# Editing a nanobody against the pyruvate dehydrogenase E1 beta subunit

Target, pyruvate dehydrogenase E1 component subunit beta from Dikarya (possibly one domain): MFLENELLYGESFPLSEEAASPDFVIPIGKAKIEREGTDVSVISHTRNLLFCLEAAKVVKEKYGVSVEVLNLRSIKPLDLDAIFATIKKTGHAITVEAGFPGFGVGSEICAQVMESEAFDYLDAPMERITGCEVPTPYAKSLEDFAFPDTPTVVRGIEKVLSLGEWA

Starting nanobody: QVQLQESGGGVVGPGGSLRLACAFSGRIDSIYKLAWFRQTPGEERDFVAAIRLSDGITSYGDFVEGRFTITRDNAKNTVNLQMNFLKPEDTADYYCAARLKDGGRLSAGYWGQGTQVTVSS

Predicted structure:
């Protein structure tokens, strides 16, 4: 059994003894598509991926929306090729990260996209989800910073795709 | 704008088949995705199947398990749902829905009136 704070990502990023087979190599610093999708890209890392995968299921059942979930796995360096590829594929993107002031991985991703050819593939502005809907002054510790939850990610997907209810 | 009309519902025995049709009219170039949903009284609506019209990519709800196939017929402006190996739990009102895309932006969708499917033993 894996503890999230020690092994992160839970079952969405398993590594096993069989991964060490002769021809198997996990690229270090490369992002991984945890869920294939075509309508919107959700770009995230760490335990926030659990909420992203749950949100993908919710919007599929509610709207028939196909969400691609891109696990960055590393933010230094960013896998820009993977980020640009998923944006070119779906035309819509959100980033999901913990609400830590000064840790603007989502801001860097948006800046890099704006400065690249991937920008021409966006059908709507990117949405950044940090999870916290209360002002930062209420957070007294890192655990009190609002991590995104599944409903917040769902609302981000709804916004970037201009979803309301169907009708 | 867009109008949707479902047909093909009915009563069938377990293991049977039905073919639902959704006729759509209006600006067909504005339709981004067509989908089928189902609902039993007192329950939330379940996603059944969708097809993206630009490239024909399909998706299915998990409960479908390969039993249903969504297709489109461009000549008739219809989207069909072939339902095979029907089970009593497939009994529901089936709704066609459309999402539109204008100028690169997705918009609110439209719903049909629904067609009843009953699978009885």
């Amino acid at each position: 059994m894996f503890l999230e704070n020690e092994l992160l990502y839970g079952e969405s990023f398993p590594l096993s003894e069989e991964a060490a087979s002769p021809d198997f190599v996990i690229p270090i610093g490369k992002a991984k598509i945890e869920r294939e999708g075509t309508d919107v890209s959700v770009i995230s890392h760490t335990r926030n991926l659990l909420f992203c995968l749950e949100a993908a299921k919710v919007v599929k059942e509610k709207y028939g929306v196909s969400v691609e979930v891109l696990n960055l796995r590393s933010i230094k360096p960013l896998d820009l090729d993977a980020i640009f590829a998923t944006i070119k594929k779906t035309g819509h993107a959100i980033t999901v990260e913990a609400g830590f002031p000064g840790f603007g991985v989502g801001s860097e991703i948006c800046a890099q996209v704006m400065e690249s050819e991937a920008f021409d593939y966006l059908d709507a502005p990117m949405e950044r989800i940090t999870g916290c809907e209360v002002p930062t002054p209420y957070a007294k510790s890192l655990e009190d910073f609002a991590f995104p939850d599944t409903p917040t990610v769902v609302r981000g997907i709804e916004k970037v795709l201009s979803l309301g209810e169907w009708a | 704008q867009v109008q949707l009309q479902e047909s093909g519902g009915g009563v069938v025995g377990p293991g049977g088949s039905l073919r639902l049709a959704c006729a759509f009219s209006g600006r067909i170039d504005s339709i981004y995705k067509l989908a089928w949903f189902r609902q039993t009284p007192g329950e939330e609506r379940d996603f059944v199947a969708a097809i993206r019209l630009s490239d024909g990519i399909t998706s299915y709800g998990d409960f479908v398990e390969g039993r249903f196939t969504i297709t489109r017929d461009n000549a008739k402006n219809t989207v069909n749902l072939q339902m095979n190996f029907l089970k009593p739990e497939d009994t529901a009102d089936y709704y066609c829905a459309a999402r539109l895309k204008d100028g690169g932006r997705l918009s609110a969708g439209y719903w049909g009136q629904g067609t009843q499917v009953t699978v009885s033993s």

The target site spans a loop carrying Thr38 and Asp39, the stretch from Lys60 to Ser66, a patch around His92 and Asp123, and the C-terminal tail from Leu161 to Ala167. Numbering is sequential along each chain, with no antibody scheme. All structures and outcomes here come from computation, not measurement.

Every edit is made to the nanobody, in the best design so far, called the template. Each variant is compared with the template and replaces it only if it does better.

## Variant 1

What do Arg105→His and Ala108→Val do in CDR3?

Predicted affinity is essentially unchanged. His105 keeps arginine's hydrogen bond to target Ser162 and also rests against that residue, while position 108 loses only a faint contact with target Ala167.

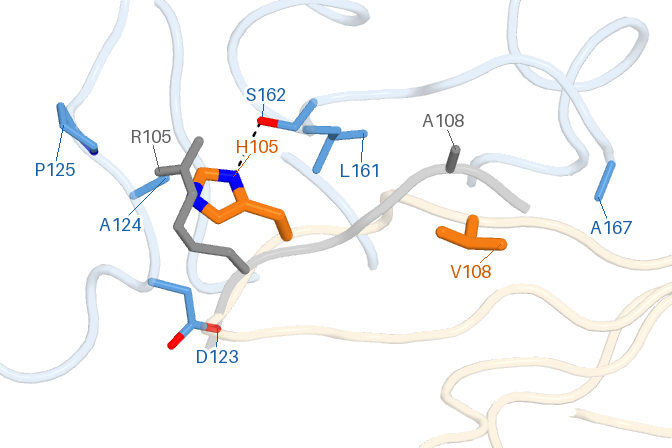
Arg105→His and Ala108→Val near target Ser162 and Ala167, with old side chains gray, new ones orange and target residues blue. In every panel, a dashed line is a polar contact in that particular model; the discussion ignores those that don't recur across predictions.

## Variant 2

How does Tyr32→Asn in CDR1 fare with Arg99→Pro in CDR3?

Predicted affinity falls sharply. Tyr32 packs against and hydrogen-bonds to target Asp39, while Arg99 bonds to the backbone of target Leu161 and lies against Leu163 and Trp166. The variant cannot be placed reliably, and either edit could be responsible.

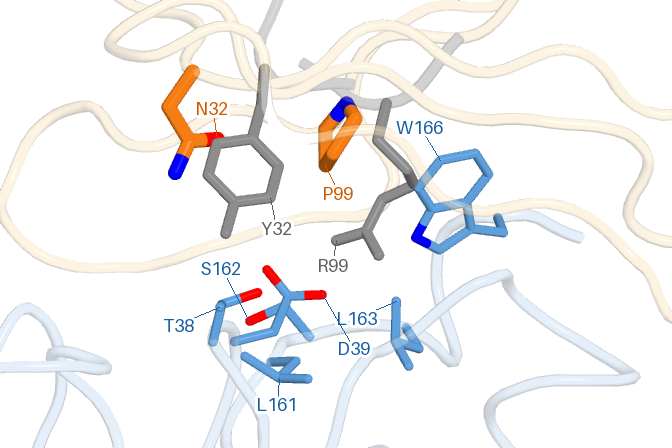
Arg99→Pro and Tyr32→Asn with target Asp39, Leu161, Leu163 and Trp166.

## Variant 3

What follows from Lys33→Tyr in CDR1 and Gly109→Val in CDR3?

The pair is predicted to impair binding severely. Lys33 forms a salt bridge with target Asp39 and a hydrogen bond to the Gly64 backbone; Gly109 pairs backbones with target Ala167. The new contacts are uncertain, but tyrosine lacks the charge and valine may restrict the backbone.

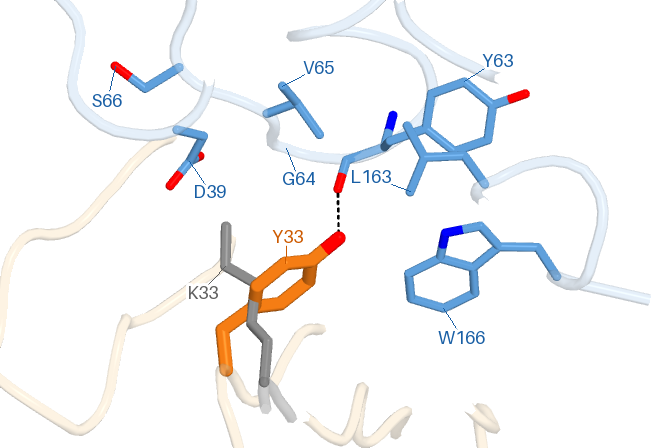
Lys33→Tyr beside target Asp39 and Gly64.

## Variant 4

What does Arg52→Ala do in CDR2?

It is expected to reduce affinity. Arg52 lies against target Thr38 and hydrogen-bonds to its backbone. No dependable complex emerges with alanine, whose small, nonpolar side chain probably cannot replace either contact.

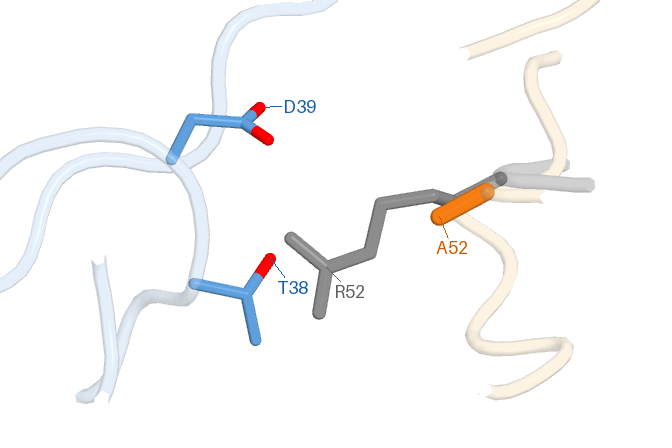
Arg52→Ala beside target Thr38 and Asp39.

## Variant 5

What about Arg52→Thr with Arg105→Phe?

Predicted affinity is lower. The arginines hydrogen-bond to target Thr38 and Ser162, respectively. Threonine may be too short and phenylalanine's ring has no donor, though the variant's placement is unresolved.

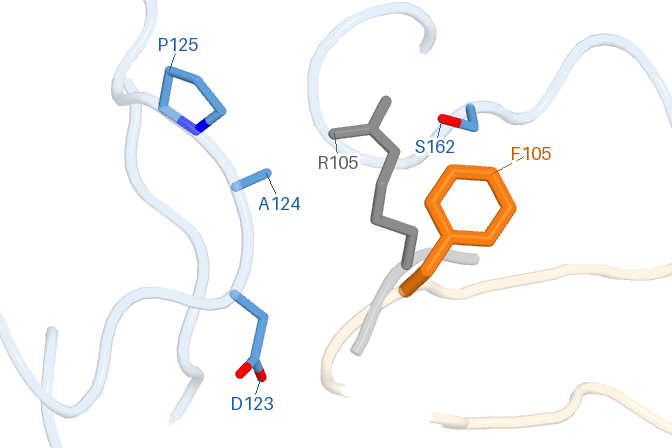
Arg105→Phe near target Asp123, Ala124, Pro125 and Ser162.

## Variant 6

How do Ile57→Leu in CDR2 and Gly104→Ser in CDR3 compare with the template?

This variant is expected to be a weaker binder. Ile57 sits against target Thr38, and Gly104 grazes target His92 and Asp123. Altered branching or loop flexibility could matter, but no reliable structure shows which.

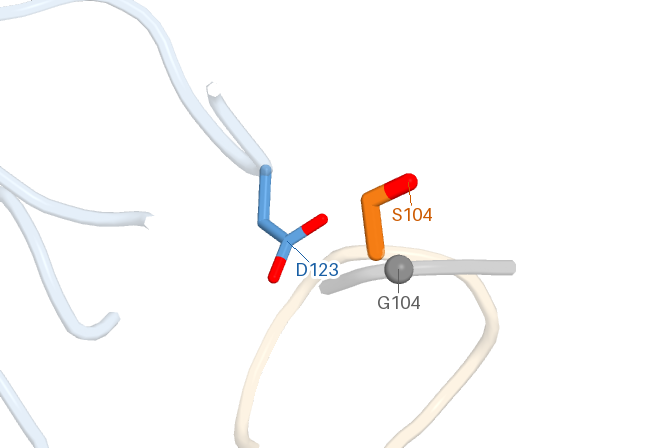
Gly104→Ser near target Asp123.

## Variant 7

What does Tyr110→Lys do in CDR3?

Predicted affinity rises sharply, and this becomes the template. Tyr110 has no stable target contact, and Lys110 only brushes target Ala167. However, framework Trp111 gains a hydrogen bond to the Ala167 backbone, while binder Lys101 loses its salt bridge with target Asp123. The benefit may be indirect, with a flexible, positive side chain helping the target's C-terminus settle against the nanobody.

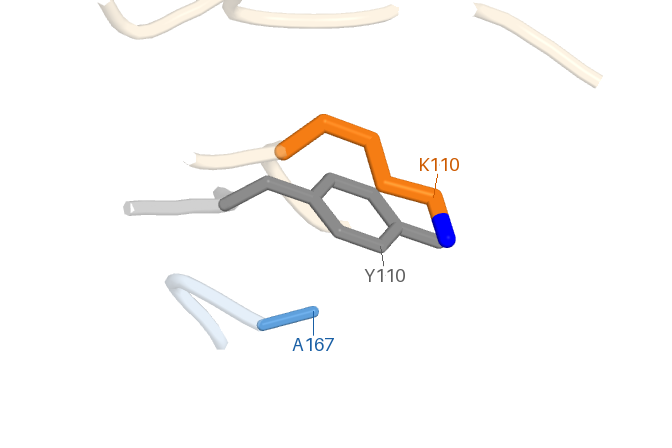
Tyr110→Lys beside target Ala167.

## Variant 8

What happens with Tyr32→Ile and the CDR2 edit Ser59→Ala?

They are expected to reduce affinity greatly. Isoleucine cannot reproduce tyrosine's hydrogen bond to target Asp39, whereas Ser59 only skims target Gly64. Position 32 is the likelier cause, although the new arrangement is unclear.

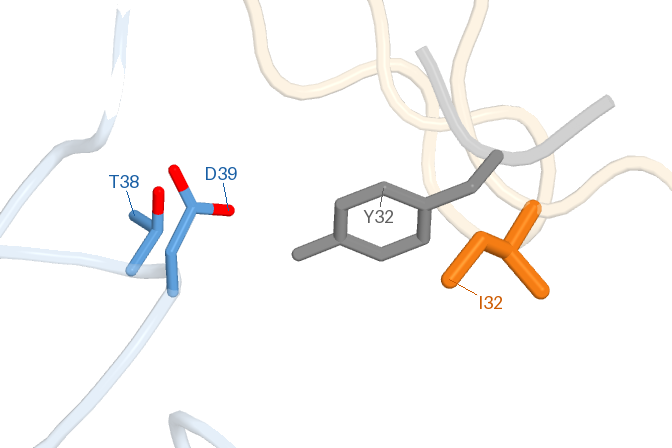
Tyr32→Ile beside target Thr38 and Asp39.

## Variant 9

How does Tyr32→Phe fare with Ile57→Glu?

Predicted affinity is much lower. Phenylalanine keeps the ring but lacks the hydroxyl for bonding to target Asp39. Ile57 lightly touches target Thr38, so glutamate there might be repelled by neighbouring Asp39. Without a trustworthy structure, both explanations stay open.

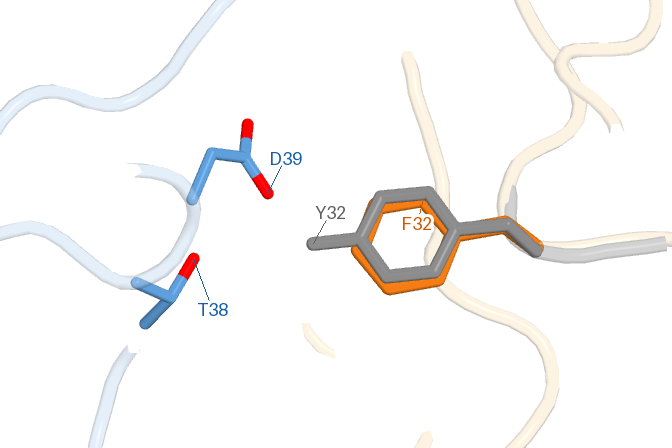
Tyr32→Phe beside target Thr38 and Asp39.

## Variant 10

What comes of Tyr32→Arg with Arg99→Ala?

The result is expected to be a far weaker binder. The edits remove the tyrosine at target Asp39 and the arginine that engages target Trp166 and the Leu161 and Ser162 backbones. Arg32 could in principle pair with Asp39, but no convincing complex appears.

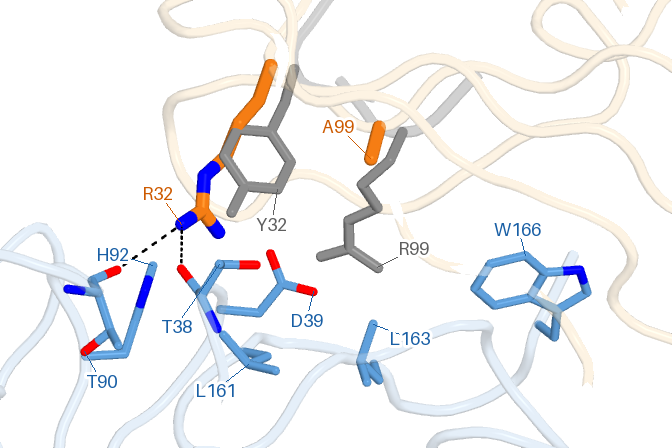
Tyr32→Arg and Arg99→Ala with target Asp39, Leu161 and Trp166.

## Variant 11

What do Ala97→Arg and Ala108→Lys do in CDR3?

They are predicted to improve binding, and both enter the template. Arg97 keeps alanine's packing against target Trp166 and adds a hydrogen bond to its backbone. Lys108 meets target Glu165 more loosely than alanine does.

Elsewhere, binder Asp62 no longer sits near the like-charged target Glu61, while binder Tyr32 and Arg99 lose their packing on target Asp39 and Trp166, respectively. The added bond and eased repulsion may outweigh those losses, but neither edit can be credited alone.

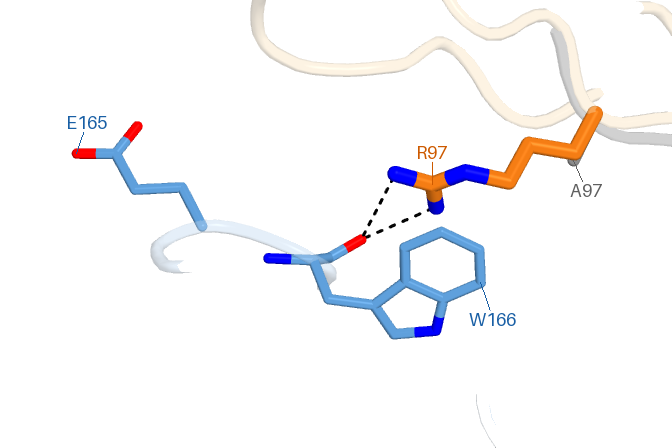
Ala97→Arg beside target Glu165 and Trp166.

## Variant 12

What is the effect of Lys33→Glu with Gly104→His?

Predicted affinity falls steeply. Glutamate replaces the salt-bridge partner of target Asp39 with a like charge, which probably repels it. Histidine adds bulk where glycine just reaches target Asp123. Neither new residue can be located with confidence.

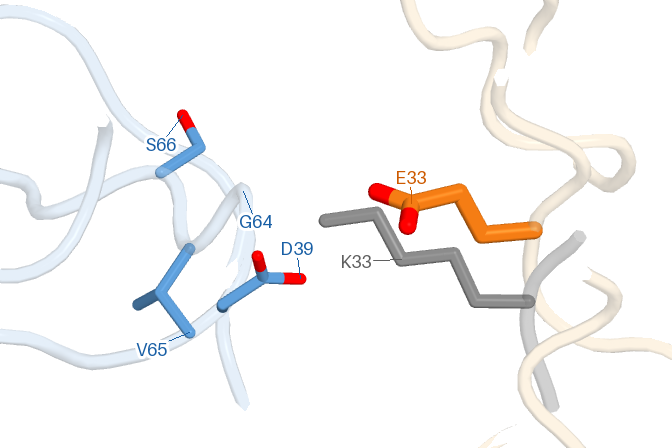
Lys33→Glu near target Asp39 and Gly64.

## Variant 13

What does Arg99→Ile do?

It is predicted to impair binding. Arginine's hydrogen bond to the target Leu161 backbone gives way to glancing contacts with target Tyr63, Val65 and Leu163. Binder Phe37 and Arg97 both lose their hold on target Trp166. That seems to outweigh the gains, which include a salt bridge from binder Arg52 to target Asp39.

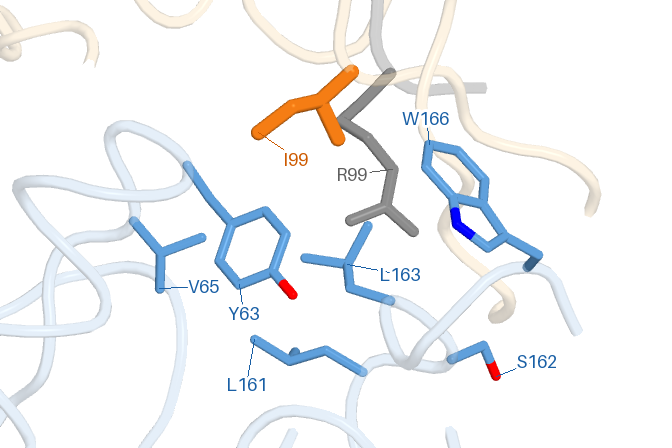
Arg99→Ile among target Tyr63, Val65, Leu161, Leu163 and Trp166.

## Variant 14

How do Lys33→Arg and Arg99→Phe fare?

They are expected to reduce affinity drastically. Arg33 keeps the charge but may not fit lysine's place between target Asp39 and Gly64, and the Phe99 ring cannot hydrogen-bond to target Leu161. The modelled complex is too uncertain to separate these effects.

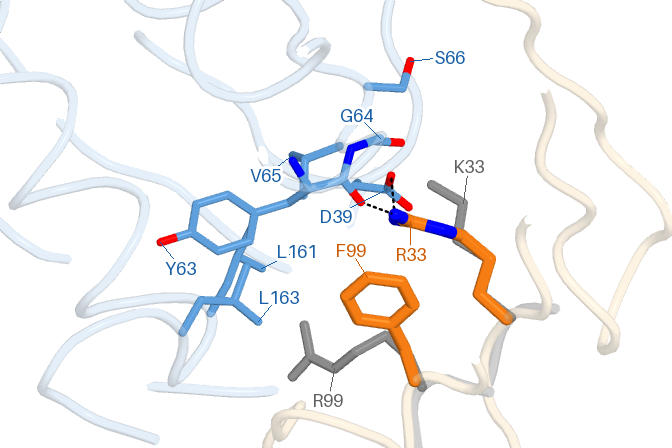
Lys33→Arg and Arg99→Phe with target Asp39, Gly64, Leu161 and Leu163.

## Variant 15

What happens with Arg97→Gly and Arg99→Ile?

Predicted affinity is higher, so both edits carry forward. The arginines' hydrogen bonds to the target Trp166 and Leu161 backbones disappear, and Gly97 hardly contacts Trp166. Ile99, however, nestles against target Leu163 and Trp166, and binder Tyr32, Phe37 and Phe47 gain contacts.

Only position 97 distinguishes this design from variant 13. Removing the bulky arginine plausibly gives isoleucine room to reach the hydrophobic tail residues, so an edit's value can depend on its neighbours.

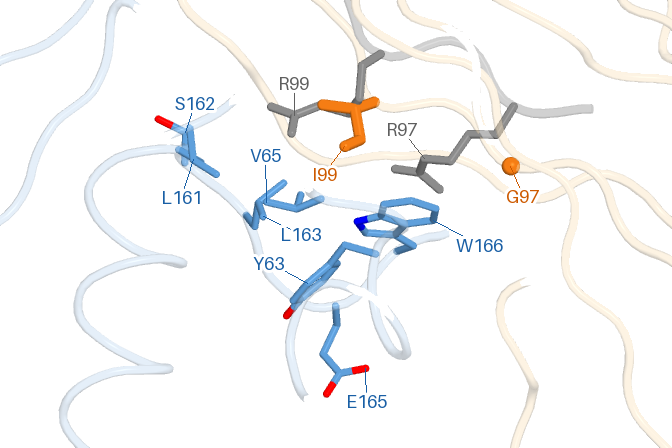
Arg99→Ile and Arg97→Gly near target Leu163 and Trp166.

## Variant 16

What do Ser107→Arg and Lys108→Ala do in CDR3?

Predicted affinity stays about level, and the template is kept. Position 107 remains at the fringe of target Ser162. Ala108 packs against target Tyr63 and Trp166, where lysine only skims the tail, but binder Leu106 loses its backbone hydrogen bond to target Ser162. These changes may cancel.

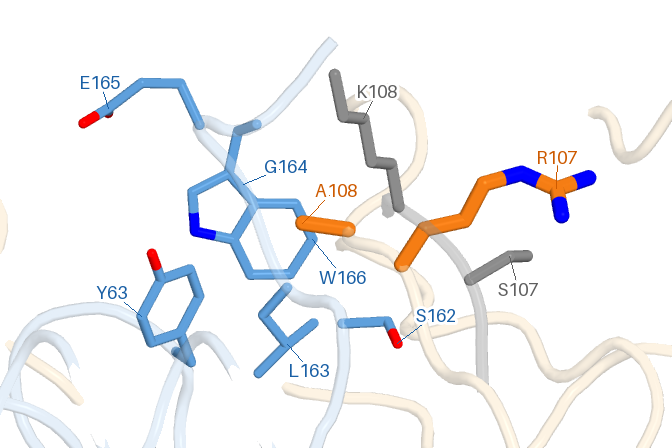
Lys108→Ala and Ser107→Arg near target Tyr63, Ser162 and Trp166.

## Variant 17

What follows from Arg52→Trp with Lys110→Val?

This is expected to be a much weaker binder. In this template, Arg52 bonds to the target Thr38 backbone and forms a salt bridge with Asp39, while Lys110 brushes target Trp166 and Ala167. Losing either charge could contribute, though no clear binding arrangement emerges.

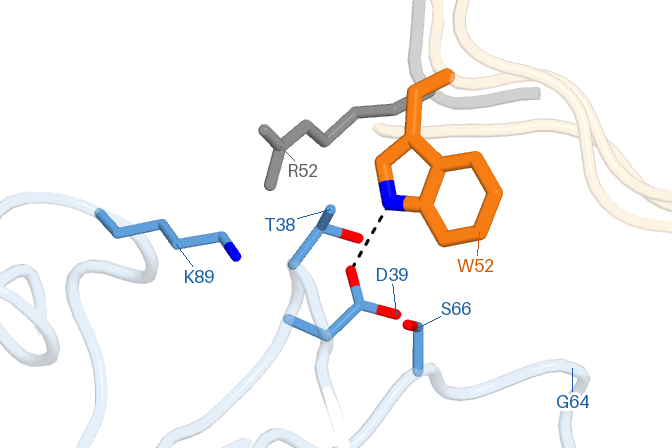
Arg52→Trp near target Thr38 and Asp39.

## What this target wants from a binder

The best design overall is variant 15: QVQLQESGGGVVGPGGSLRLACAFSGRIDSIYKLAWFRQTPGEERDFVAAIRLSDGITSYGDFVEGRFTITRDNAKNTVNLQMNFLKPEDTADYYCGAILKDGGRLSKGKWGQGTQVTVSS

It carries Ala97→Gly, Arg99→Ile, Ala108→Lys and Tyr110→Lys. Its predicted affinity is far higher than the starting nanobody's, and its interface is confidently modelled.

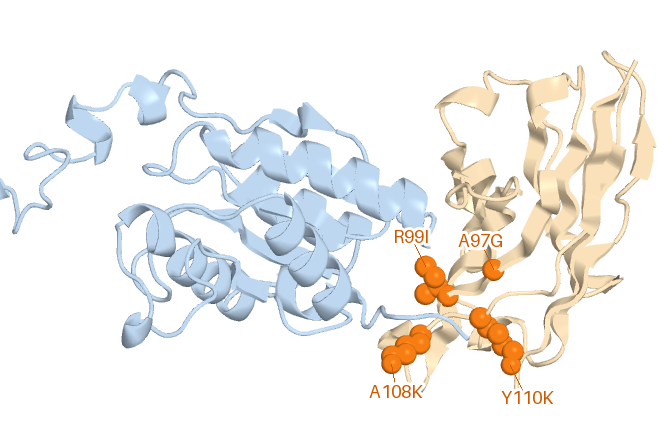
The final complex, with the target pale blue, the binder pale orange and side chains that differ from the start as orange spheres.

Around target Thr38 and Asp39, the predictions favor hydrogen-bond donors and positive charge: binder Tyr32, Lys33 and Arg52, with Ile57 packing alongside. Along target Lys60 to Gly64, they retain the unedited framework contacts of aromatic Phe37 and Phe47, the Tyr60 backbone and acidic Asp62.

At the target's tail, they favor hydrophobic packing on Leu161, Leu163 and Trp166, supplied by binder Leu106, Ile99 and Trp111, with glycine at 97. Binder Gly109 and Trp111 hold target Ala167 through backbone hydrogen bonds, and lysine between them gives the clearest single-edit gain despite little direct contact.

The predictions argue against trimming binder Arg52 or pairing Ile99 with Arg97. Replacing Tyr32 or Lys33 also looks risky, even conservatively, although neither is ever edited alone.